The target is a DUF306 domain-containing protein from an unclassified member of the Ignavibacteriota; the stretch shown may be one domain of it.

Target sequence: MKRVLLIIISTLLLASCSENIDQSFSASGDNPMWNLSISKEKDVRFSMKGMDKEIVYNMGDEKYTESLHKHQEGNTLLEFNILERECHNYTKEKTETFQVIIRLNGDKFLGCGQFRD

The site combines strand residues (Asn81, Leu83, Cys87, His88, Gln99, Ile101, Arg103, Lys108, Phe109, Leu110) with loop residues (Asp30, Asn31, Glu66, Arg85, Glu86, Tyr90). It is greasy in the middle, around Ile101 and Leu110, and positively charged at Arg85, Arg103 and Lys108. The binder is a 63-residue minibinder that meets it with two helices.

Starting binder: SVQEMLDRQSRTVEAKVHEFNQLIAQAEREGSPEARARAAELYRQQRELRDPYVDAVDEAMAQ

The predicted pose of the binder on its target:
């Protein structure tokens, strides 16, 4: 009984404690197609069909899940929220673990994301 | 609760946005002036559905 309880508690803590783990994050959406990636080194890449060039920067040690992140690059303001909420990715036909909201100069976009190895 | 309400709205919004995406893709493949006008209207309707949900999520996170 006690050993089983300790194993369950440890498993839950591992599943819930790690926010900025040694994993990369990726997200995408459609119409227009867009992609967001955040590497283990916190390099952010954002692209959208119709944009002249990809937005690339390092976000440092900022918290980026369950928190609004903003980046100004010239006249472009990129904002994103990465929310722990099940999100059905209809293009990949799978459920991902994060809902992702993108704002690009106030225009709003919705998609799904997940951590990867 | 607000979180439960947003969870229910999230699934509905995702499904409807997907339906709009399918109709828009079909209209864009047709390519006629009439189909392009239809795609533009579908984009407008999709924004009207999606934007209030996004605003509600952002407001909830600001609390």
């Amino acid at each position: 009984m006690k050993r089983v309880l300790l194993i369950i508690i440890s498993t839950l803590l591992l599943a819930s404690c790690s926010e900025n783990i040694d994993q990369s994050f990726s997200a995408s959406g459609d119409n227009p197609m867009w992609n967001l990636s955040i590497s283990k080194e916190k390099d952010v890449r954002f692209s959208m069909k119709g944009m002249d060039k990809e937005i690339v920067y390092n976000m440092g040690d900022e918290k980026y899940t369950e928190s609004l992140h903003k980046h100004q690059e010239g006249n472009t303001l990129l904002e994103f929220n990465i929310l722990e909420r099940e999100c059905h990715n209809y293009t990949k036909e799978k459920t991902e673990t994060f809902q992702v909201i993108i704002r690009l100069n106030g225009d709003k976009f919705l998609g799904c994301g997940q951590f990867r190895d | 609760s607000v979180q439960e309400m947003l969870d229910r709205q999230s699934r509905t919004v995702e499904a409807k946005v997907h339906e709009f995406n399918q109709l828009i893709a079909q209209a864009e493949r047709e390519g006629s002036p009439e189909a392009r006008a239809r795609a533009a209207e579908l984009y407008r309707q999709q924004r009207e559905l999606r934007d209030p949900y996004v605003d509600a999520v952002d407001e909830a996170m600001a609390q």

No laboratory measurements enter this account: the structures and the effects on binding are all computed predictions. Each variant is compared with the parent, the best-ranked design so far, and replaces it only if it ranks higher.

Problem: The first variant carries p.Ala15Gly and p.Asp51Leu. In the parent, Ala15 on helix 1 only grazes the target's Tyr90, while Asp51 on helix 2 lies against the target's Lys108. What happens when both change?

Solution: The variant ranks far lower, so the parent stays. The model no longer places the binder with confidence, so there are no new contacts to read. Leucine has no charge to offer the target's lysine, which may contribute, but the glycine substitution cannot be separated from it.

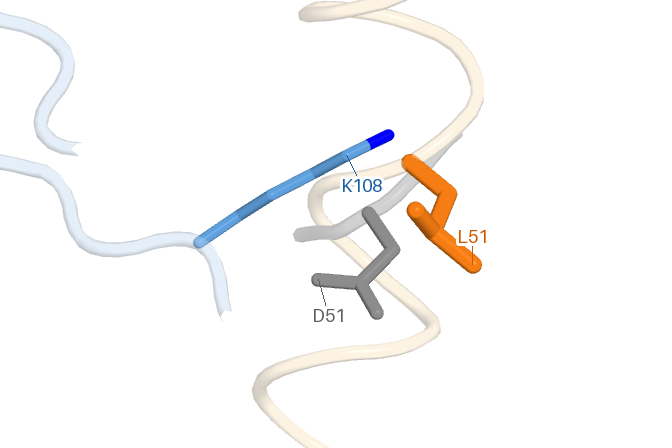
Close-up of p.Asp51Leu near the target's Lys108, with the old side chain in gray, the new one in orange and the target in blue. Only one of the repeated predictions is pictured each time, with dashes for its possible hydrogen bonds; the text goes by what most predictions agree on, which may be fewer bonds.

Problem: Next come p.Ser10Asp and p.Asp58Gln. Ser10 hydrogen-bonds to the target's Gln99. Asp58 hydrogen-bonds to the target's Asn81 and forms a salt bridge with its Arg103. Can glutamine stand in for aspartate here?

Solution: The calculation strongly disfavors the pair, and the parent is kept. Again no reliable placement emerges. Glutamine is polar but neutral, so it cannot keep a salt bridge with the target's arginine; that is a plausible part of the loss, though the change at Ser10 may share in it.

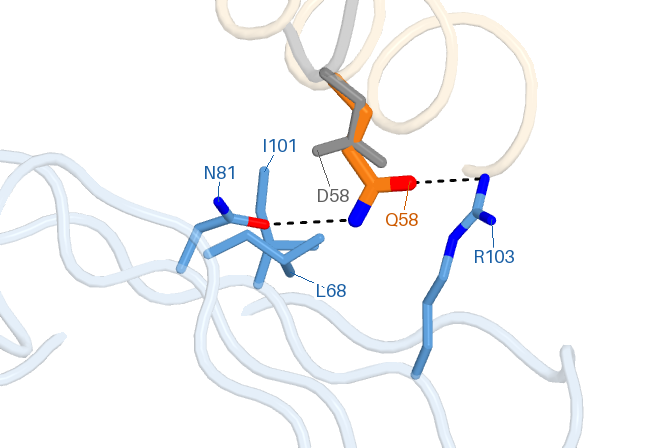
Close-up of p.Asp58Gln, with the target's Leu68, Asn81, Ile101 and Arg103.

Problem: Three substitutions now arrive together: p.Ala15Asp, p.Asn21His and p.Val57Ala. Ala15 grazes the target's Tyr90, Asn21 hydrogen-bonds to the target's Asn31 and rests on it, and Val57 covers the target's Ile101. Does the trio improve matters?

Solution: It underperforms the parent in silico, and none of the three is retained. There are gains: Asp15 hydrogen-bonds to the target's Tyr90, His21 sits against Asp30 and Asn31, and the binder's Tyr43 and Gln46 hydrogen-bond to Asn31. Ala57, however, only skims the target's Asn81, Leu83 and Ile101. The smaller alanine probably buries less greasy surface, which may outweigh the added polar contacts.

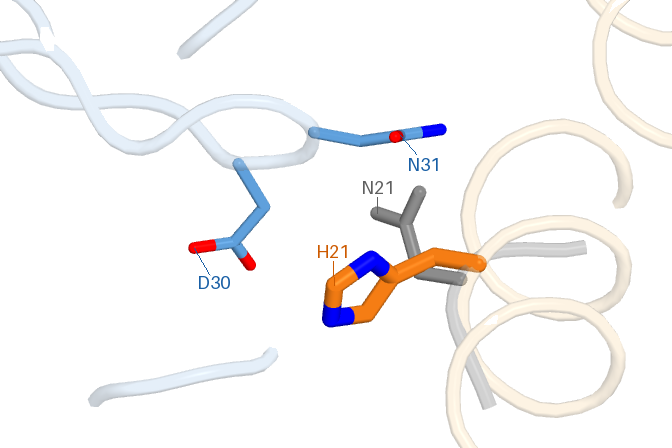
Close-up of p.Asn21His, with the target's Asp30 and Asn31.

Problem: This variant has p.Glu14Arg and p.Asp55Ser. Glu14 lies on the target's Cys87 and hydrogen-bonds to the backbone of His88; Asp55 forms salt bridges with the target's Arg103 and Lys108. Which way does the prediction go?

Solution: Predicted affinity is lower, and the parent is unchanged. Arg14 still meets the target's Cys87, adds Gln99, and exchanges the backbone bond at His88 for one at Gly111. Ser55 has no lasting contact, and some contacts made by Arg50, Tyr53 and Asp58 disappear. The longer, positively charged arginine may disturb the neighboring fit, but the pair does not show which substitution matters more.

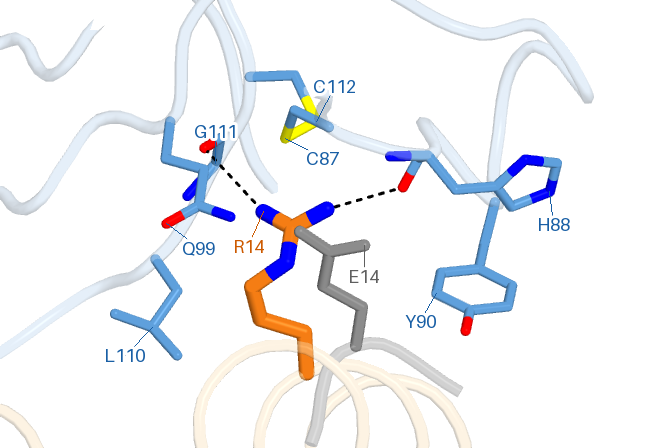
Close-up of p.Glu14Arg, with the target's Cys87, His88, Tyr90, Gln99, Leu110, Gly111 and Cys112.

Problem: Near the start of helix 1, the substitutions are p.Gln3Arg and p.Leu6Asn. Gln3 hydrogen-bonds to the target's Arg85, and Leu6 brushes the same residue. What does an arginine do beside an arginine?

Solution: The predicted effect is negative, and the parent stands. Neither new residue holds a steady contact, and the binder's neighboring Asp7 loses its salt bridge with the target's Arg85. Like charges repel, so Arg3 is a reasonable suspect, with Asn6 as a possible accomplice.

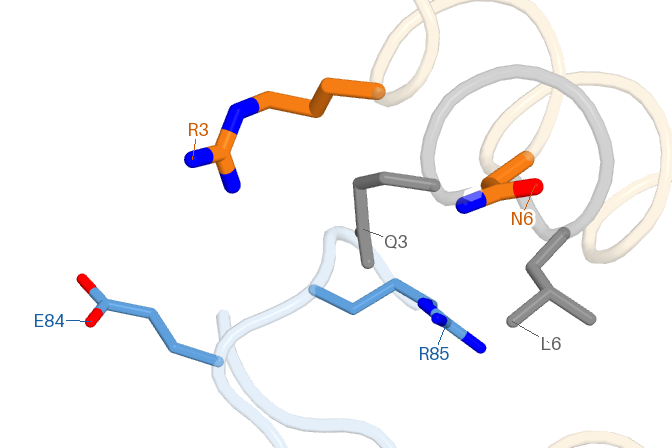
Close-up of p.Gln3Arg and p.Leu6Asn, with the old binder laid onto the new pose and the target's Glu84 and Arg85 drawn.

Problem: Consider p.His18Asp with p.Asp51Trp. His18 rests on the target's Tyr90, and Asp51 on its Lys108. Is a large aromatic at position 51 a good trade?

Solution: The variant ranks lower than the parent, which remains in place. Trp51 does engage the target's Lys108, including a hydrogen bond to its backbone, and Tyr43, Gln46 and Arg47 all gain hydrogen bonds to Asn31. Against this, Asp18 merely skims the target's Tyr90, Glu14 loses Cys87 and His88, and Asn21 loses its bond to Asn31. Replacing an aromatic ring with a small charged group probably weakens the contact with the tyrosine.

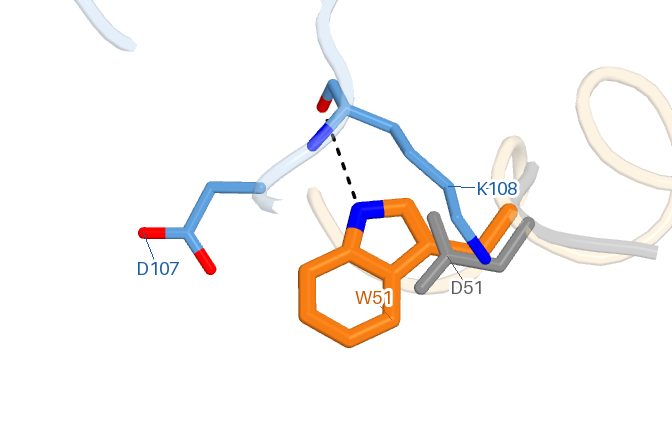
Close-up of p.Asp51Trp, with the target's Asp107 and Lys108.

Problem: Two acidic residues on helix 2 are replaced at once, by p.Asp55Pro and p.Asp58Val. Asp55 bridges to the target's Arg103 and Lys108; Asp58 bridges to Arg103 and hydrogen-bonds to Asn81. Can the helix do without them?

Solution: This pair is disfavored by a wide margin, and the parent is kept. The model finds no dependable arrangement. Proline tends to break a helix, which alone could upset the surface facing the target; the loss of both negative charges is confounded with it.

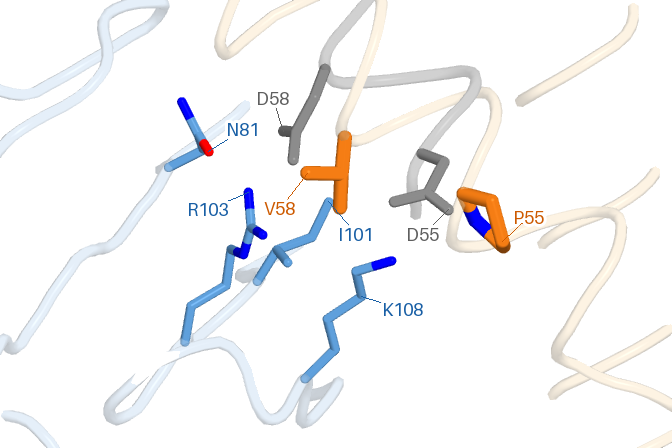
Close-up of p.Asp55Pro and p.Asp58Val, with the target's Asn81, Ile101, Arg103 and Lys108.

Problem: Now p.Arg50Tyr and p.Tyr53Asn. Arg50 hydrogen-bonds to the backbone of the target's Lys108 and lies along Lys108, Phe109 and Leu110. Tyr53 hydrogen-bonds to the target's Gln99 and covers Gln99 and Leu110. What becomes of this patch?

Solution: The variant falls far below the parent, which stays. No credible pose is left to inspect. Asparagine is much smaller than tyrosine and has no ring to cover the target's Leu110, a likely cost, though the loss of Arg50 may matter as much.

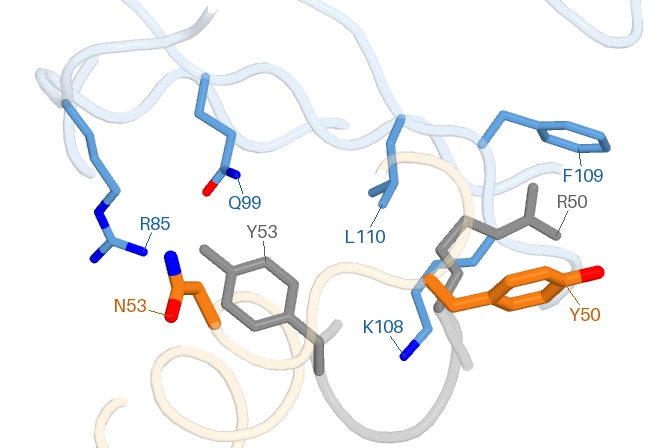
Close-up of p.Arg50Tyr and p.Tyr53Asn, with the target's Arg85, Gln99, Lys108, Phe109 and Leu110.

Problem: The next substitutions are milder: p.Glu14Gln and p.Val54Ile. Glu14 touches the target's Cys87 and hydrogen-bonds to the backbone of His88; Val54 sits on the target's Ile101 and Lys108. Do such small changes register?

Solution: They do: the variant outperforms the parent in silico, and both substitutions are carried forward. The listed contacts at the two positions are the same as before, so they do not explain the gain. Isoleucine is slightly larger and greasier than valine, which may suit the target's Ile101, but glutamine could equally be responsible.

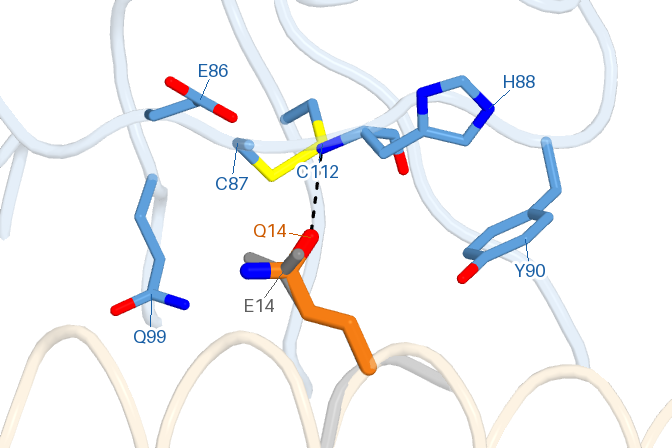
Close-up of p.Glu14Gln, with the target's Glu86, Cys87, His88, Tyr90, Gln99 and Cys112.

Problem: Built on that new parent, this variant adds p.Val17Glu and p.Gln46Leu. Val17 has no steady contact with the target, and Gln46 only grazes its Asn31. Can positions this peripheral matter?

Solution: The calculation favors the variant, which becomes the parent with both substitutions. Glu17 lightly touches the target's Asp30 and Leu110, and Leu46 still only grazes Asn31. The clearer gains lie elsewhere: Arg50 and Ile54 reach the target's Phe109, and Ile54 also reaches Leu110. This extra nonpolar contact may help, though how the two substitutions bring it about is not evident.

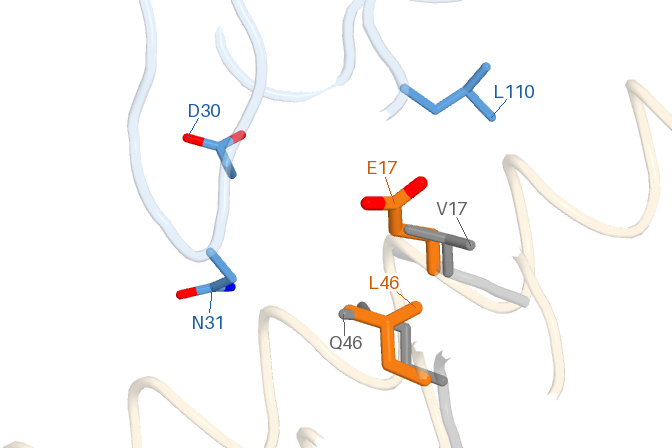
Close-up of p.Val17Glu and p.Gln46Leu, with the target's Asp30, Asn31 and Leu110.

Problem: Here the substitutions are p.Met5Arg and p.Glu59Arg. Neither Met5 nor Glu59 has a steady contact with the target. Should two new positive charges count for anything?

Solution: The variant ranks level with the parent, so neither is adopted. Both arginines remain without steady contacts, which fits the absence of a clear predicted effect.

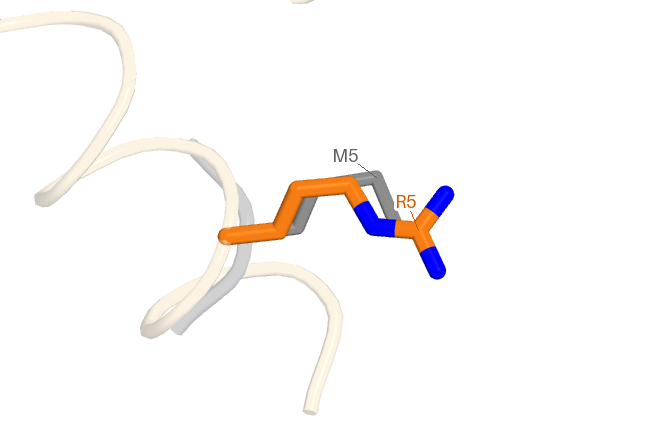
Close-up of p.Met5Arg, with no target residue close enough to be drawn.

Problem: Take p.Asp7Phe with p.Arg50Pro. Asp7 forms a salt bridge with the target's Arg85. Arg50 hydrogen-bonds to the backbone of Lys108 and covers Phe109 and Leu110. What do these replacements do?

Solution: Predicted affinity is much lower, and the parent holds its place. The binding arrangement is no longer modelled with confidence. Proline is a poor fit within a helix and lacks arginine's long polar side chain, while phenylalanine cannot pair with the target's Arg85; the separate costs are unknown.

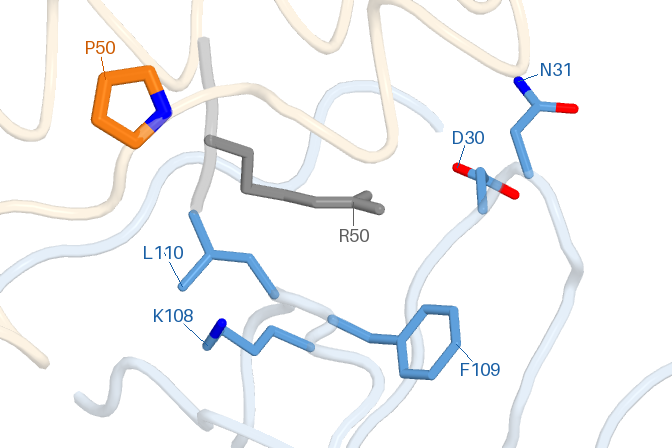
Close-up of p.Arg50Pro, with the variant laid onto the earlier design's pose and the target's Asp30, Asn31, Lys108, Phe109 and Leu110 drawn.

Problem: Three positions change in p.Leu6Tyr, p.Arg50Ala and p.Met61Ala. Leu6 brushes the target's Arg85, Arg50 holds the contacts just described, and Met61 covers the target's Glu66, Asn81 and Leu83. How much can be trimmed?

Solution: Not this much, according to the model: the variant ranks far lower and is set aside. It has no trustworthy pose. Alanine is too short to replace the reach of either arginine or methionine, a likely contributor, with the tyrosine's share unresolved.

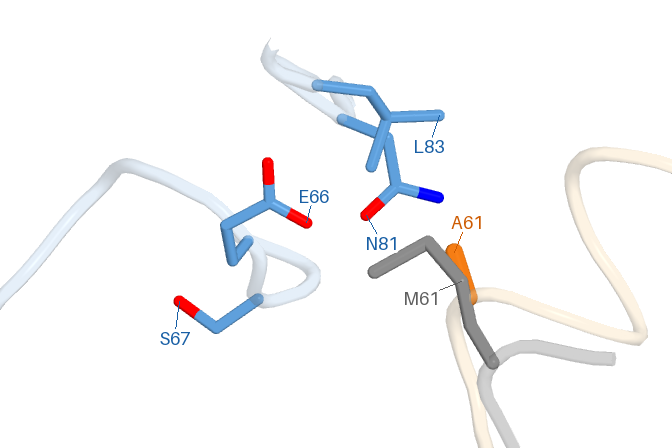
Close-up of p.Met61Ala, with the target's Glu66, Ser67, Asn81 and Leu83.

Problem: Now p.Gln9Tyr, p.Pro52Gly and p.Asp55Arg. Gln9 and Pro52 have no steady target contact, while Asp55 forms a salt bridge with the target's Lys108. Is that bridge worth keeping?

Solution: The variant ranks higher without it, and all three substitutions pass into the new parent. None of the new residues holds a steady contact. Elsewhere, Leu6 now covers the target's Arg85, Glu17 rests on Leu110, and Arg50 shifts its hydrogen bond from the backbone of Lys108 to that of Asp30. Arg50 also leaves Phe109, and Asp51 no longer lies on Lys108. These mixed changes do not settle why the prediction improves.

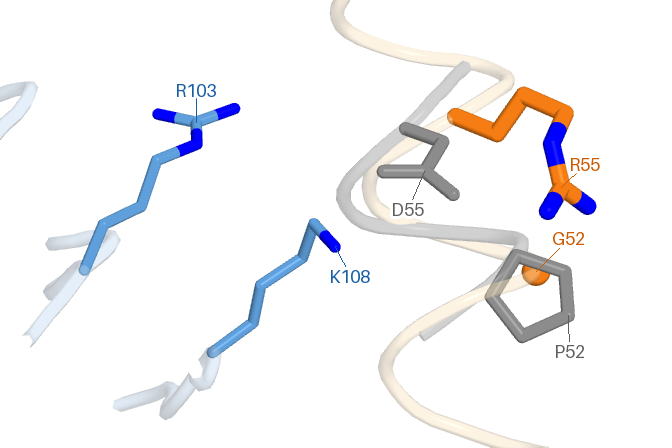
Close-up of p.Pro52Gly and p.Asp55Arg, with the target's Arg103 and Lys108.

Problem: Against this parent stand p.Ala15Phe, p.Asp51Leu and p.Val57Ser. Ala15 grazes the target's Tyr90, Asp51 now forms a salt bridge with Lys108, and Val57 covers Ile101. Does more bulk at position 15 pay?

Solution: The trio underperforms in silico, and the parent is retained. Phe15 does rest on the target's Tyr90, and Leu51 on Lys108, but Ser57 leaves Ile101 and hydrogen-bonds to Arg85 instead. Meanwhile Gln3, Leu6 and Asp7 all lose Arg85. Polar serine is probably a weaker partner for the target's greasy isoleucine than valine is.

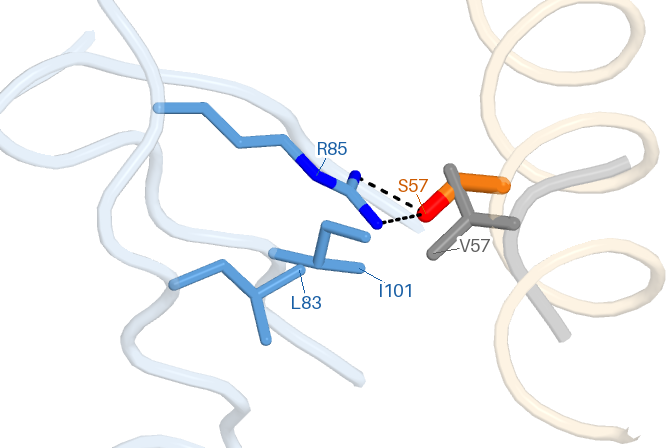
Close-up of p.Val57Ser, with the target's Leu83, Arg85 and Ile101.

Problem: Consider p.Asp7Glu, p.Gln14Asn and p.Arg50Phe. Asp7 bridges to the target's Arg85; Gln14 touches Cys87 and hydrogen-bonds to the backbone of His88; Arg50 hydrogen-bonds to the backbones of Asp30 and Asn31 and lies on Leu110. Are near relatives at two positions, and a ring at the third, acceptable?

Solution: The variant is disfavored by the calculation, leaving the parent as it is. Glu7 only skims the target's Arg85, despite keeping the charge. Asn14 retains the His88 bond but not Cys87. Phe50 gains Phe109 and keeps Leu110, yet its nonpolar side chain cannot hydrogen-bond to the loop backbone, a plausible penalty among three changes.

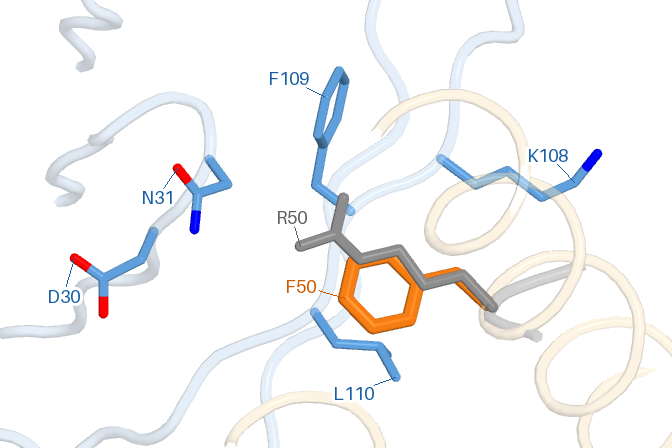
Close-up of p.Arg50Phe, with the target's Asp30, Asn31, Lys108, Phe109 and Leu110.

Problem: Polar and charged positions are tested by p.Ser10Asn, p.Asp51Asn and p.Asp58Ala. Ser10 hydrogen-bonds to the target's Gln99, Asp51 bridges to Lys108, and Asp58 bridges to Arg103. What remains once both acids are gone?

Solution: The predicted effect is strongly negative, and the parent stays. Asn10 keeps Gln99 and adds a bond to the backbone of Glu86, but Asn51 scarcely meets Lys108 and Ala58 meets nothing steadily. Gln3, Leu6 and Asp7 also lose the target's Arg85. Removing two negative charges that face positive residues is a likely reason.

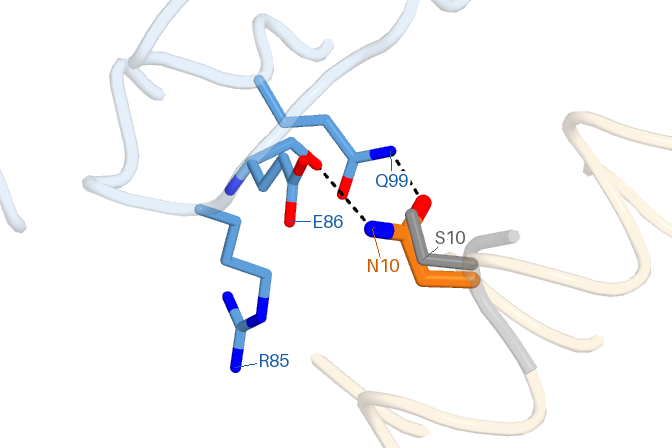
Close-up of p.Ser10Asn, with the target's Arg85, Glu86 and Gln99.

Problem: Now p.Gln14Asp and p.Ile54Phe. Gln14 has its contacts with the target's Cys87 and His88, and Ile54 covers Ile101, Lys108 and Leu110. Is a larger greasy residue better at position 54?

Solution: The variant ranks far below the parent and is not kept, and its pose cannot be relied on. Phenylalanine may be too bulky for the space isoleucine fills, but the shorter, charged Asp14 may also be to blame.

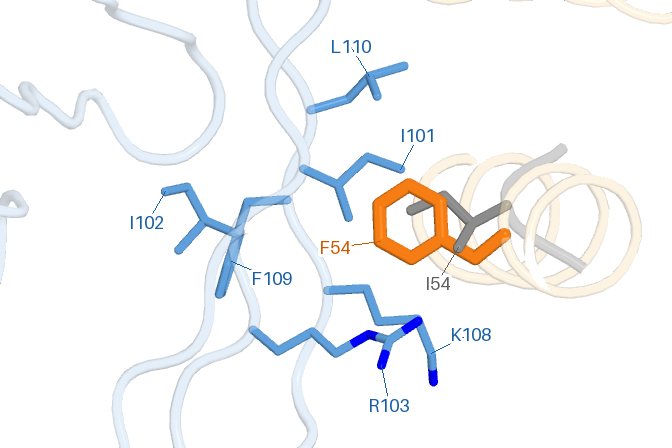
Close-up of p.Ile54Phe, with the target's Ile101, Ile102, Arg103, Lys108, Phe109 and Leu110.

Problem: The last variant combines p.Ala15Pro, p.Leu46Met and p.Ile54Val. Ala15 and Leu46 graze the target's Tyr90 and Asn31 respectively, and Ile54 covers Ile101, Lys108 and Leu110. Does valine serve as well as isoleucine?

Solution: The combination ranks far lower, and the parent survives. The whole pose shifts: Val54 keeps Ile101 and Lys108 but loses Leu110, positions 15 and 46 lose steady contact, and Gln3, Asp7 and Ser10 give up their former bonds. Proline within helix 1 is a likely source of disruption, so the cost of valine alone stays unknown.

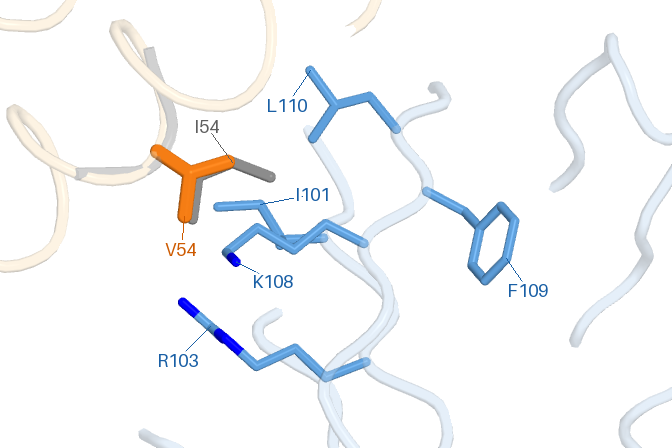
Close-up of p.Ile54Val, with the target's Ile101, Arg103, Lys108, Phe109 and Leu110.

The best design is therefore the parent that gained p.Gln9Tyr, p.Pro52Gly and p.Asp55Arg, on top of p.Glu14Gln, p.Val54Ile, p.Val17Glu and p.Gln46Leu. It ranks far above the starting binder, and its interface is modelled with confidence.

Final binder: SVQEMLDRYSRTVQAKEHEFNQLIAQAEREGSPEARARAAELYRQLRELRDGYIRAVDEAMAQ

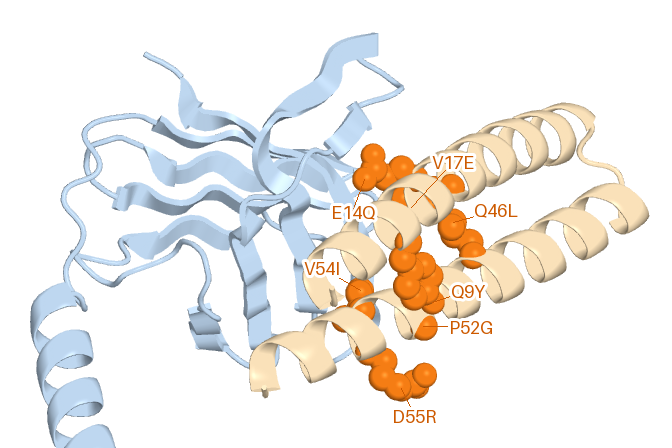
The whole final complex, with the target in pale blue, the binder in pale orange and the side chains that differ from the start as orange spheres.

What does this target want from a binder? The predictions favor a greasy center framed by well-placed charges. On helix 2, Ile54 and Val57 cover the target's Ile101; smaller or polar replacements at 57, and both phenylalanine and valine at 54, appear only in variants that rank lower. Tyr53 and Met61 add cover over Leu110 and Leu83. Asp58 and Asp51 face Arg103 and Lys108, and every variant that replaces either acid loses ground. Asp55 is different: it gives way to arginine in a variant that ranks higher, so a negative charge is not needed at every position near these residues.

Arg50 seems to need both length and polarity, since tyrosine, proline, alanine and phenylalanine all feature in losing variants. On helix 1, Gln3, Leu6 and Asp7 gather around the target's Arg85, where an added positive charge looks unwise. Ser10 bonds to Gln99, Gln14 to the backbone of His88, and His18 lies on Tyr90. Ala15 is best left small and helix-friendly. Prolines newly placed within the helices, at 15, 50 or 55, are worth avoiding. Because the substitutions always come in groups, these are patterns the predictions favor, not proven effects of single residues.